User: What is the target?

Model: It is bacterial peptide deformylase, the enzyme that removes the formyl group from newly made proteins.

User: The binder is a 64-residue minibinder, and these are the sequences.

Target: MAILAISKLGNPILRQKAVPLTPAEIKKASFQQLIDDMFETMYDEPGIGLAAPQVGRSQQLVVMDCPGEGGFPKTVLINPTIQFYGPEQVEGWEGCLSVDGLRGKVTRPSTVRVTGLDRNAKPFDFEASGLYAVCIQHELDHLIGKLFIDRMTDFSTLTQMDEFQKYWQKEPASVI

Starting binder: QFLFKLTPERIERILEVLKDFVPEEKLEEYRKDPKKLEEGIKEIAKKQGMSAKEFLYENGQIQL

The predicted pose of the binder on its target:
């Protein structure tokens, strides 16, 4: 398995609409290798999601994994479509492997229903909420050439990592 | 349960976060023993009413 190079902000591939895959293309050994390489790349950064454009492939493929309590299962999304956005919103700090060293506040629907193909080219249809829903929307945006900075409404929250840690990092209930 | 690799670089970034929660002596203990670091993160997060993952995400250690 290989660690793939991350496409950074300014690379035109991050602004392209990614190409959907056929079941035959999904089943190719080279595509299955790409999926595995994307998981390894994501773990190495670290991230909890990664889209194929971020590794130089303009294809509709997303990998996600945030195992443990409060997370979500290891997930592969191919040709994904959000069918429904829930009415409730959530605001959170987002960062992106391709928008290096920056964070910003983004408001997103807290629930989505998503369809597509899994890594075996089998259809899925499920509802996600919380961090799972946020991550799905963040990653699917990459497939249409959108970055979290495009979803921000208050640009005064766009922040470098060191300043985020200094001024915006959540403090414990009892300040020490 | 710990879900991503604890490389030396990643450990140092997490320890910088934890400076606000534990004394320096504890940070050195965590640096030497990643299993203790994992357990420490879980304990600190629990005191904040969070899972370890929520705590790390809220503190900018995990990207989307």
């Amino acid at each position: 398995m290989a660690i793939l190079a991350i496409s950074k902000l300014g690379n035109p591939i991050l602004r392209q609409k990614a190409v959907p895959l056929t079941p035959a293309e999904i089943k190719k050994a080279s595509f299955q290798q790409l999926i595995d390489d994307m998981f390894e790349t994501m773990y190495d950064e670290p991230g909890i999601g990664l889209a194929a454009p971020q590794v130089g492939r303009s294809q509709q493929l997303v990998v996600m994994d945030c195992p443990g309590e409060g997370g979500f299962p290891k997930t592969v999304l191919i040709n994904p479509t959000i069918q429904f956005y829930g009415p409730e919103q959530v605001e959170g700090w987002e960062g992106c492997l391709s928008v290096d060293g920056l964070r910003g506040k983004v408001t997103r629907p807290s629930t989505v229903r998503v369809t597509g193909l899994d890594r075996n080219a089998k259809p899925f249809d499920f509802e996600a909420s919380g961090l799972y829903a946020v991550c799905i929307q963040h990653e699917l945006d990459h497939l249409i050439g959108k970055l979290f900075i495009d979803r921000m409404t208050d640009f005064s929250t766009l922040t470098q990592m060191d300043e985020f840690q200094k001024y915006w990092q959540k403090e414990p209930a009892s300040v020490i | 349960q710990f879900l991503f690799k604890l490389t030396p670089e990643r450990i140092e970034r997490i320890l910088e976060v934890l400076k606000d929660f534990v004394p320096e002596e504890k940070l050195e203990e965590y640096r030497k023993d990643p299993k203790k670091l994992e357990e420490g993160i879980k304990e600190i997060a629990k005191k904040q009413g969070m899972s370890a993952k929520e705590f790390l995400y809220e503190n900018g250690q995990i990207q989307l």

Where does it sit?

Model: Its C-terminal tail lies among target Ile48, Glu94, Gly95, Cys135 and His138, while other parts reach the target loops around Pro46 and Pro67. All structures and binding outcomes here come from computation, not measurement. Each mutant is compared with the parent, the best design so far.

User: What do Tyr57→Arg and Leu64→Val do to the binder?

Model: They give a predicted loss. In the parent, Tyr57, in the fourth helix, hydrogen-bonds to the backbone of target Trp93 and leans on Leu131, while the terminal Leu64 nestles among target Ile48, Glu94, Cys135 and His138. The mutant cannot be placed reliably, and either edit could be responsible.

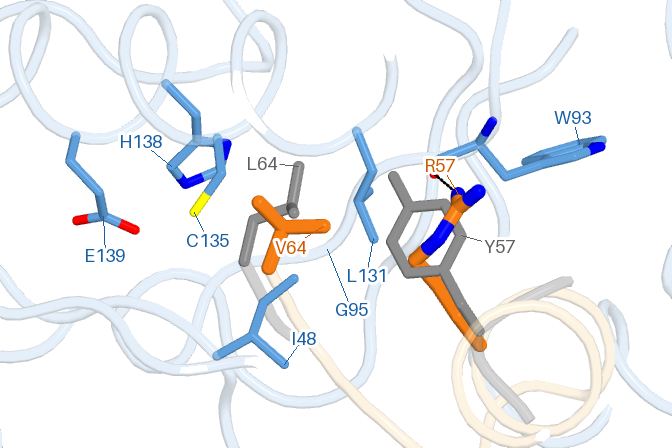
Leu64→Val and Tyr57→Arg near target Ile48, Trp93 and His138, with old side chains gray, new ones orange and target residues blue. Dashes in these pictures mark polar contacts in a single prediction; a bond that most other predictions lack is treated as absent in the text.

User: And Glu58→Asp with Leu64→Glu?

Model: This is a predicted loss too, with no dependable binding geometry. Glu58 only grazes target Phe164. Putting a charge into Leu64's snug pocket seems the likelier problem, though the edits are not separated.

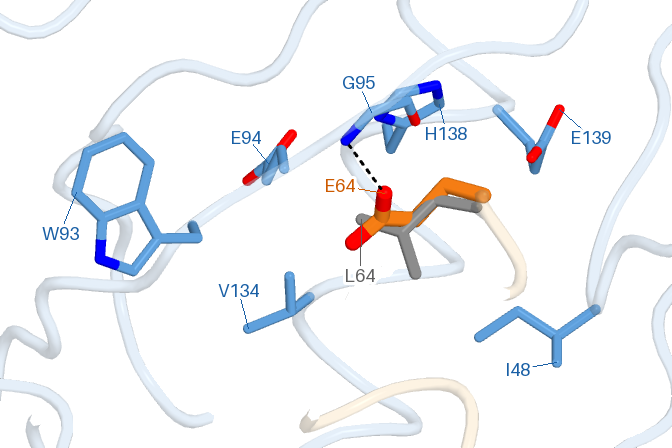
Leu64→Glu beside target Ile48, Glu94 and Glu139.

User: What about Arg13→Ile, Phe21→Tyr and Leu64→Ile?

Model: The result is a predicted loss, and the mutant's position is uncertain. In the first helix, Arg13 has no lasting target contact and Phe21 just brushes target Lys170, so suspicion falls on the tail edit.

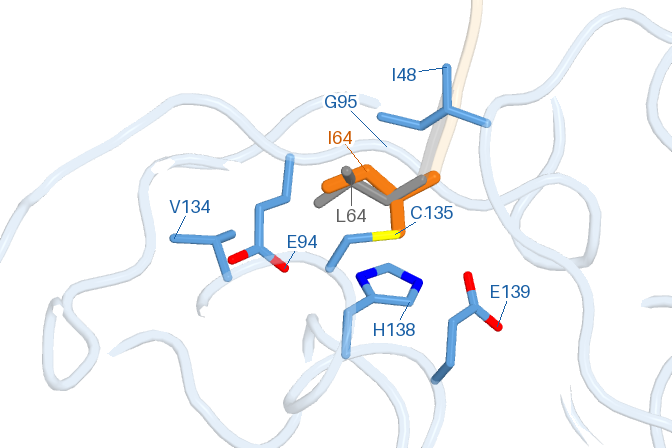
Leu64→Ile among target Ile48, Cys135 and His138.

User: How do Leu3→Met, Arg10→His and Leu64→Asn fare?

Model: They bring a predicted loss, without a trustworthy pose. All alter contacting residues: Leu3 rests on target Pro67, Arg10 hydrogen-bonds to the backbone of target Asp44, and Leu64 fills its pocket. No single edit can be blamed.

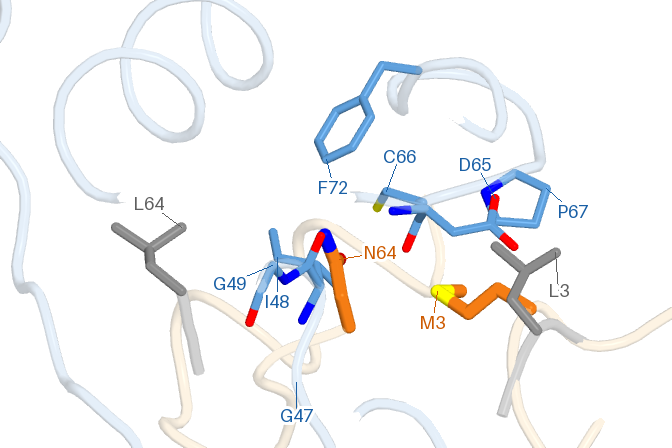
Leu64→Asn and Leu3→Met, overlaid on the parent's pose, near target Ile48 and Pro67.

User: What happens with Phe21→Leu and Ser51→Ala?

Model: A predicted gain makes this mutant the parent. Loop residue Ser51 hydrogen-bonds to the backbone of target Glu69; Ala51 makes a backbone-to-backbone bond there and also touches target Gly68. Leu21 has no stable contact. Binder Glu54 gains contact with target Leu131, and binder Gln63 a backbone bond to target Pro46, which Arg10 leaves. A closer loop fit may help, but the edits share the credit.

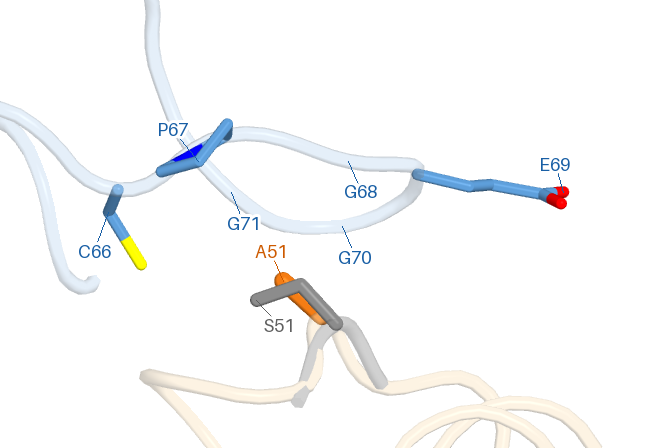
Ser51→Ala by target Gly68 and Glu69, with the old binder overlaid on the new pose.

User: Ile62→Thr with Leu64→Ala?

Model: That pair is a predicted loss. The parent's Ile62 lies along target Pro46, Gly47 and Ile48. Both edits strip nonpolar surface from the tail, which may be why no reliable placement emerges.

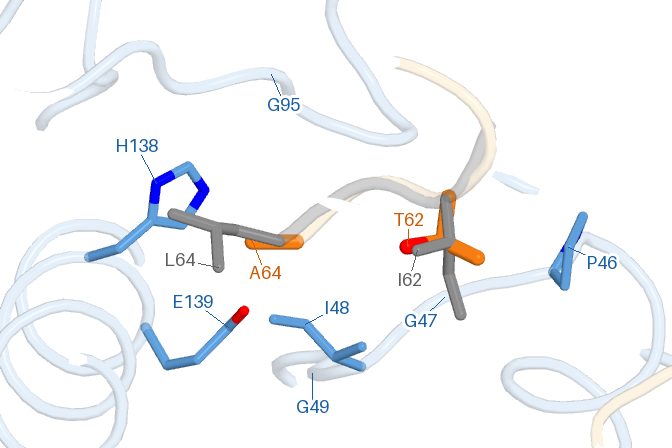
Leu64→Ala and Ile62→Thr near target Pro46, Ile48 and His138.

User: What does Leu64→Ile do alone?

Model: It produces a predicted loss, with the binding mode unresolved. Isoleucine matches leucine in size and greasiness but branches nearer the backbone, so the pocket by target Cys135 and His138 appears sensitive to shape.

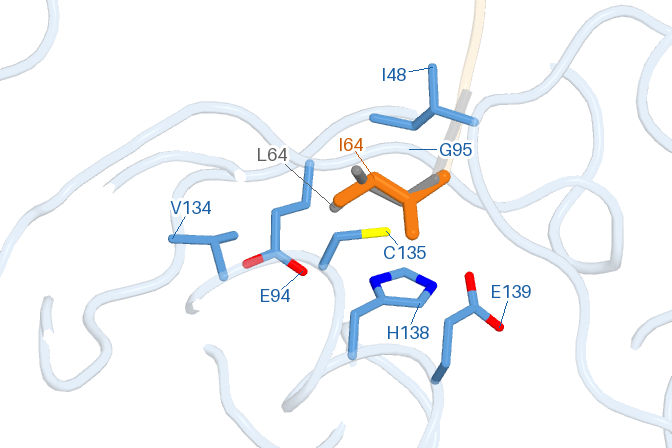
Leu64→Ile with target Glu94, Cys135 and His138.

User: And Gln63→Asp?

Model: The prediction is essentially unchanged, so the parent stays. Asp63 turns glutamine's hydrogen bond with target Arg103 into a salt bridge, still lying against target Gly95, Cys96 and Leu97. However, the backbone bond to target Pro46 goes, as do binder Tyr57's contacts with Arg103. These changes may cancel out.

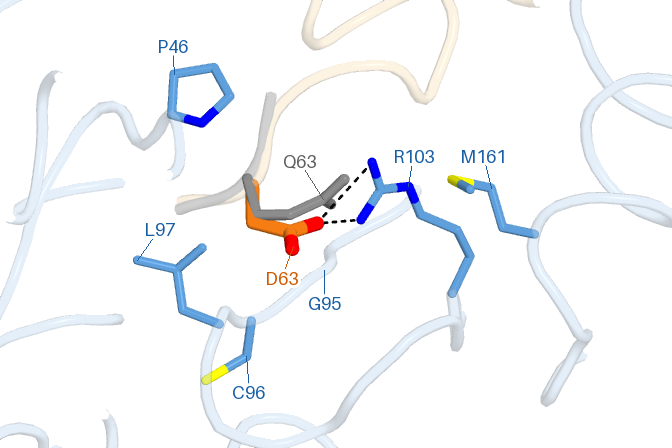
Gln63→Asp beside target Leu97 and Arg103.

User: What about Gln63→Phe?

Model: Here there is a predicted loss, and no credible pose. Phenylalanine is bulkier and cannot hydrogen-bond to target Arg103 through its side chain. With aspartate tolerated, this spot seems to suit a polar partner for the arginine.

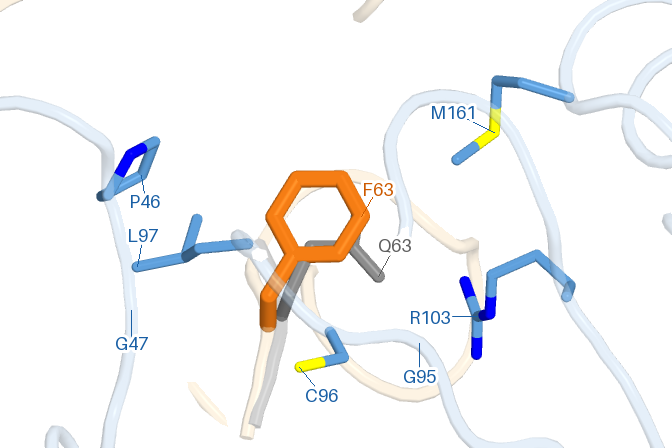
Gln63→Phe near target Cys96, Leu97 and Arg103.

User: How does Phe2→Arg turn out?

Model: It yields a predicted gain and is carried forward. Phe2, in the N-terminal loop, has no consistent contact, whereas Arg2 forms a salt bridge with target Glu40 and lies against Tyr43. Binder Gln1 now meets target Pro67, and binder Lys5 bonds to the Tyr43 backbone, suggesting that arginine anchors the whole segment. Target Pro46 regains binder Arg10 but loses its bond to Gln63.

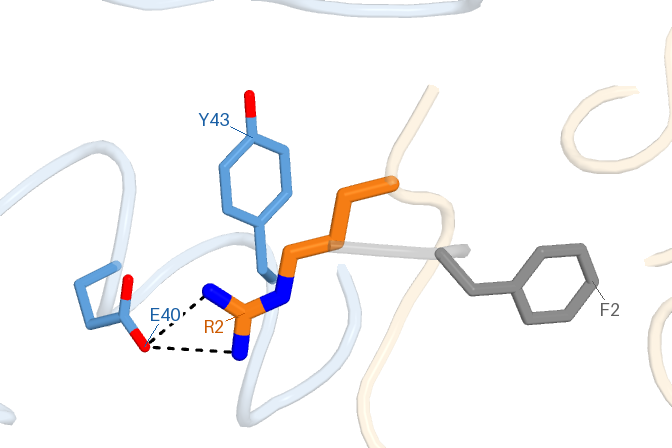
Phe2→Arg with target Glu40 and Tyr43.

User: What does Leu64→Ile do in this parent?

Model: It causes a large predicted loss. Ile64 still touches target Ile48, Cys135 and His138 and keeps the backbone bond to Gly95, but it loses leucine's contact with Glu94 and backbone bond to Gly49. Binder Leu3 also leaves target Pro67. The different branching probably seats the tail less well.

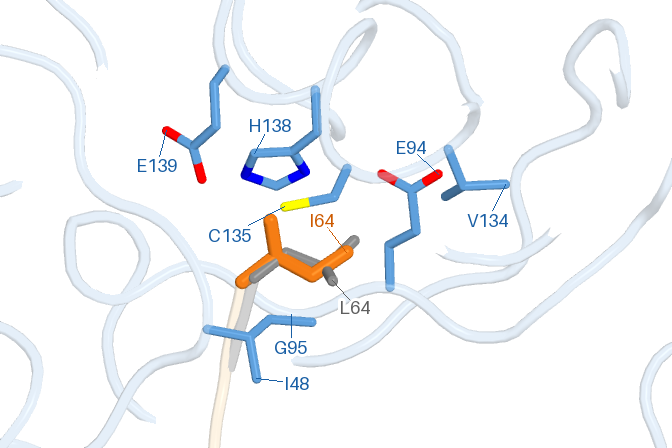
Leu64→Ile amid target Ile48, Glu94 and Gly95.

User: And Met50→Phe?

Model: The predicted loss is large. Either side chain at this loop position only skims target Glu69, and although binder Leu3 slips off target Pro67, the contacts do not explain so big an effect.

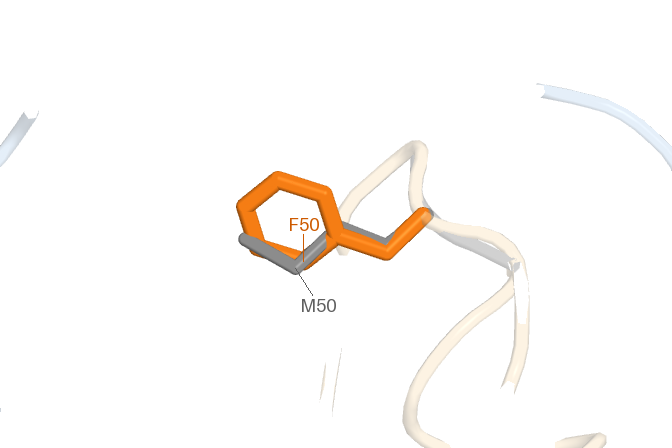
Met50→Phe, with no target residue near enough to draw.

User: What comes of Arg10→Phe with Leu21→Tyr?

Model: They deliver a large predicted gain, and both are kept. Phe10, in the first helix, gives up arginine's hydrogen bonds to the backbone of target Asp44 and Glu45 but stays against Pro46. Tyr21 lightly touches target Lys170, and binder Lys53 leaves target Pro67. Aromatic rings sit well on proline, a plausible explanation, though neither edit is tested alone.

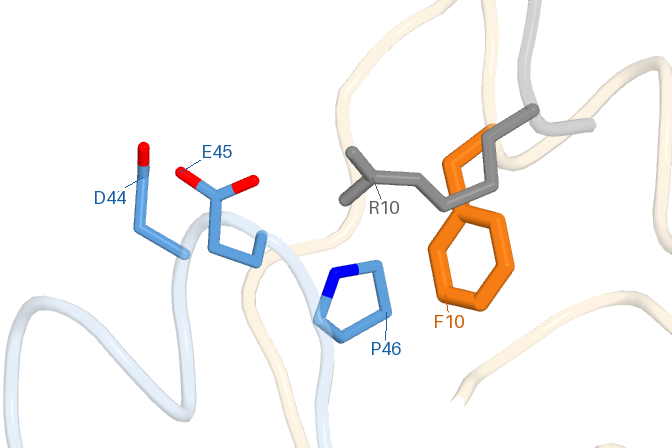
Arg10→Phe beside target Asp44, Glu45 and Pro46.

User: What about Gln48→Asn, Asn59→His and Ile62→Met?

Model: Together they make a predicted gain and become the parent. Binder position 48 has no persistent contact either way. His59, in the fourth helix, swaps a hydrogen bond to target Gln169 for packing against it, and its backbone bonds to target Gln165. Met62 keeps target Pro46 and the backbone bond to Arg103 but lets go of Ile48. Which edit helps is unclear.

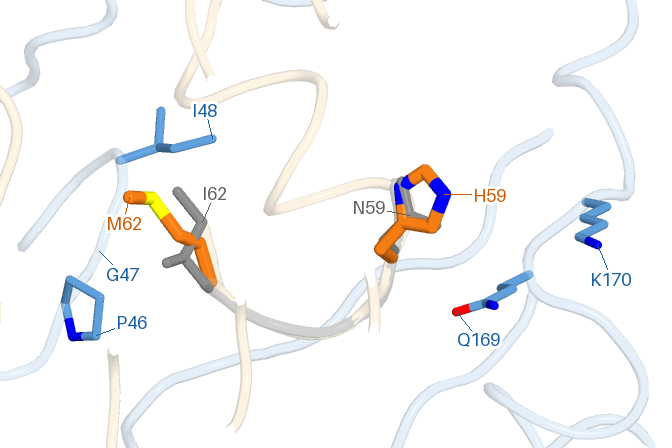
Ile62→Met and Asn59→His near target Pro46, Ile48 and Gln169.

User: Lys53→Tyr with Gly60→Leu?

Model: A large predicted loss follows, and the mutant has no dependable placement. Lys53, in the fourth helix, reaches past target Ile48 and Cys66 to hydrogen-bond with the backbones of Gly47 and Asp65. Gly60 lies close to target Arg103, Met161 and Phe164. Either added bulk could crowd the interface.

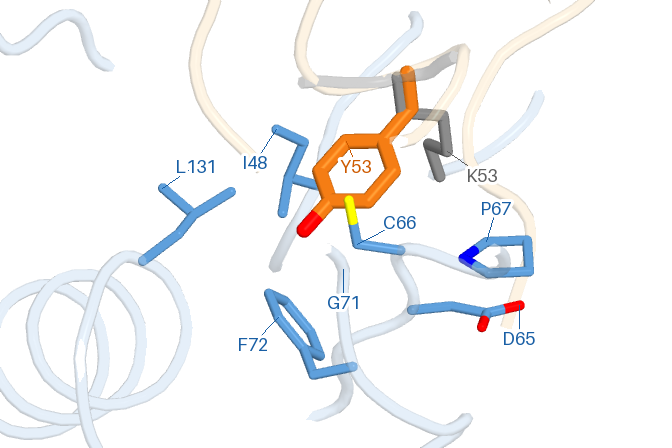
Lys53→Tyr, overlaid on the parent's pose, near target Ile48, Asp65 and Cys66.

User: And Lys53→His alone?

Model: That is also a large predicted loss. His53 still touches target Ile48 and Cys66, but bonds to the backbone of Pro67 instead of Gly47 and Asp65. The tail picks up contacts, while binder Arg2 loses its salt bridge and Gln1 and Lys5 lose contacts too. Lysine's long reach and charged tip seem hard for a ring to replace.

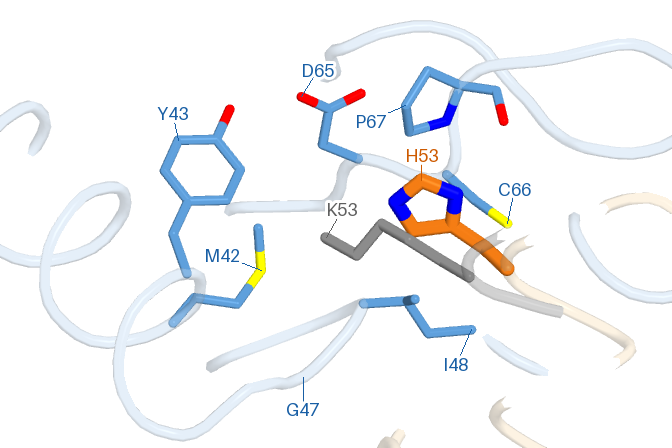
Lys53→His among target Gly47, Asp65 and Pro67.

User: How do Gln1→Ala and Gln63→Phe fare?

Model: They show a large predicted loss, with the pose left uncertain. Alanine shortens the side chain resting on target Pro67, and phenylalanine removes the polar partner of target Arg103. The latter gives a predicted loss alone in an earlier parent, so it probably contributes.

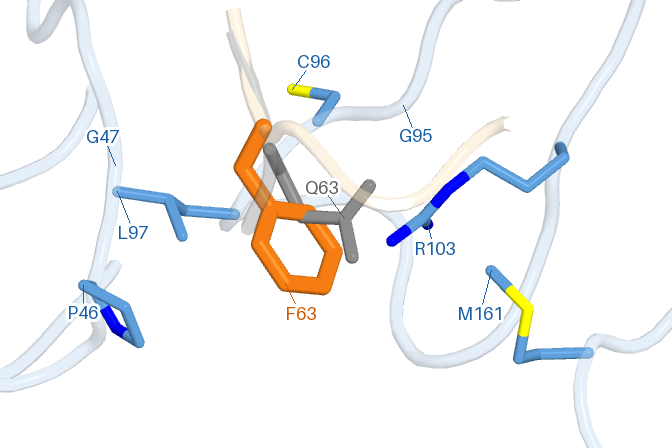
Gln63→Phe next to target Gly95, Leu97 and Arg103.

User: What about Gln1→Thr, Leu3→Phe and Lys46→Pro?

Model: The outcome is a large predicted loss, and no reliable complex emerges. Gln1 and Leu3 both rest on target Pro67. Lys46 hardly reaches target Glu69, but proline could disrupt the binder's third helix, where it sits. These effects cannot be separated.

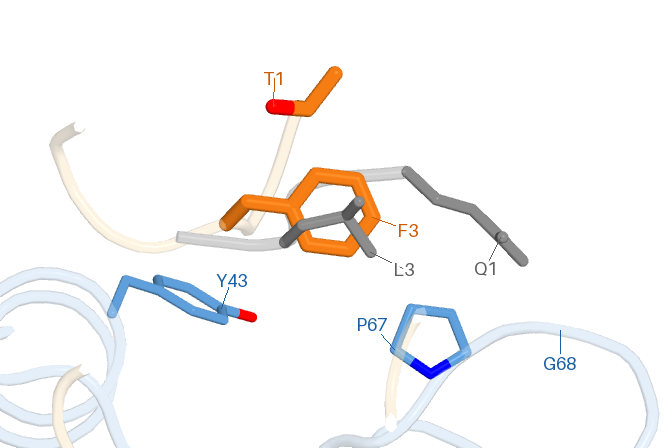
Gln1→Thr and Leu3→Phe, overlaid on the parent's pose, by target Tyr43, Pro67 and Gly68.

User: And Leu3→Ile with Lys46→Arg?

Model: These amount to a predicted loss. Ile3 still meets target Pro67, and Arg46, like lysine, only grazes target Glu69. Yet binder Gln1 leaves Pro67, and binder Asp20 loses its salt bridge with target Lys170. A small shift of the binder might account for that.

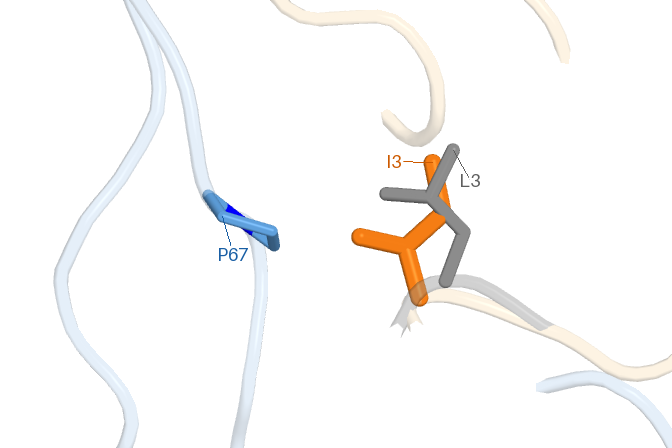
Leu3→Ile against target Pro67.

User: Which design is best overall?

Model: It is the mutant carrying Phe2→Arg, Arg10→Phe, Phe21→Tyr (by way of leucine), Gln48→Asn, Ser51→Ala, Asn59→His and Ile62→Met. It shows a large predicted gain over the start, with a confidently modelled interface.

Final binder: QRLFKLTPEFIERILEVLKDYVPEEKLEEYRKDPKKLEEGIKEIAKKNGMAAKEFLYEHGQMQL

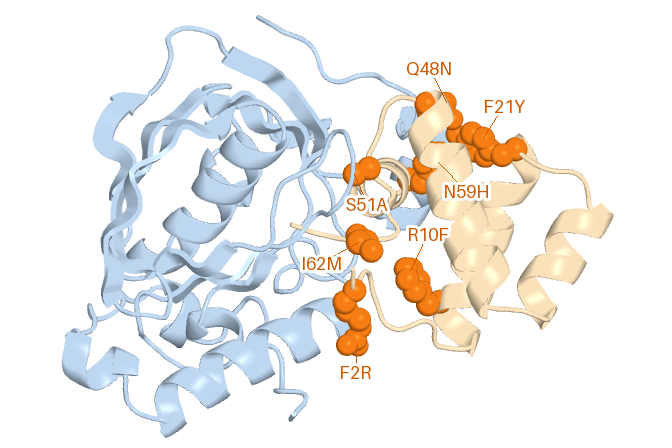
The final complex, with the target pale blue, the binder pale orange and side chains that differ from the start as orange spheres.

User: So what does this target want from a binder?

Model: The predictions favor leucine at binder position 64, among target Ile48, Glu94, Cys135 and His138, with its backbone bonded to Gly95. Position 63 suits glutamine or aspartate facing target Arg103. Position 53 favors lysine reaching the backbones of target Gly47 and Asp65, and position 2 favors arginine paired with target Glu40.

With less certainty, since they change only in combination, the predictions support Phe10 and Met62 against target Pro46, Ala51 by the target Glu69 loop and His59 against target Gln169. They also support keeping Tyr57 by target Trp93, and Gln1 and Leu3 on target Pro67.

They argue against replacing Leu64, even with isoleucine, against rings at position 53, and against phenylalanine at 63 or 50, even though position 50 scarcely meets the target.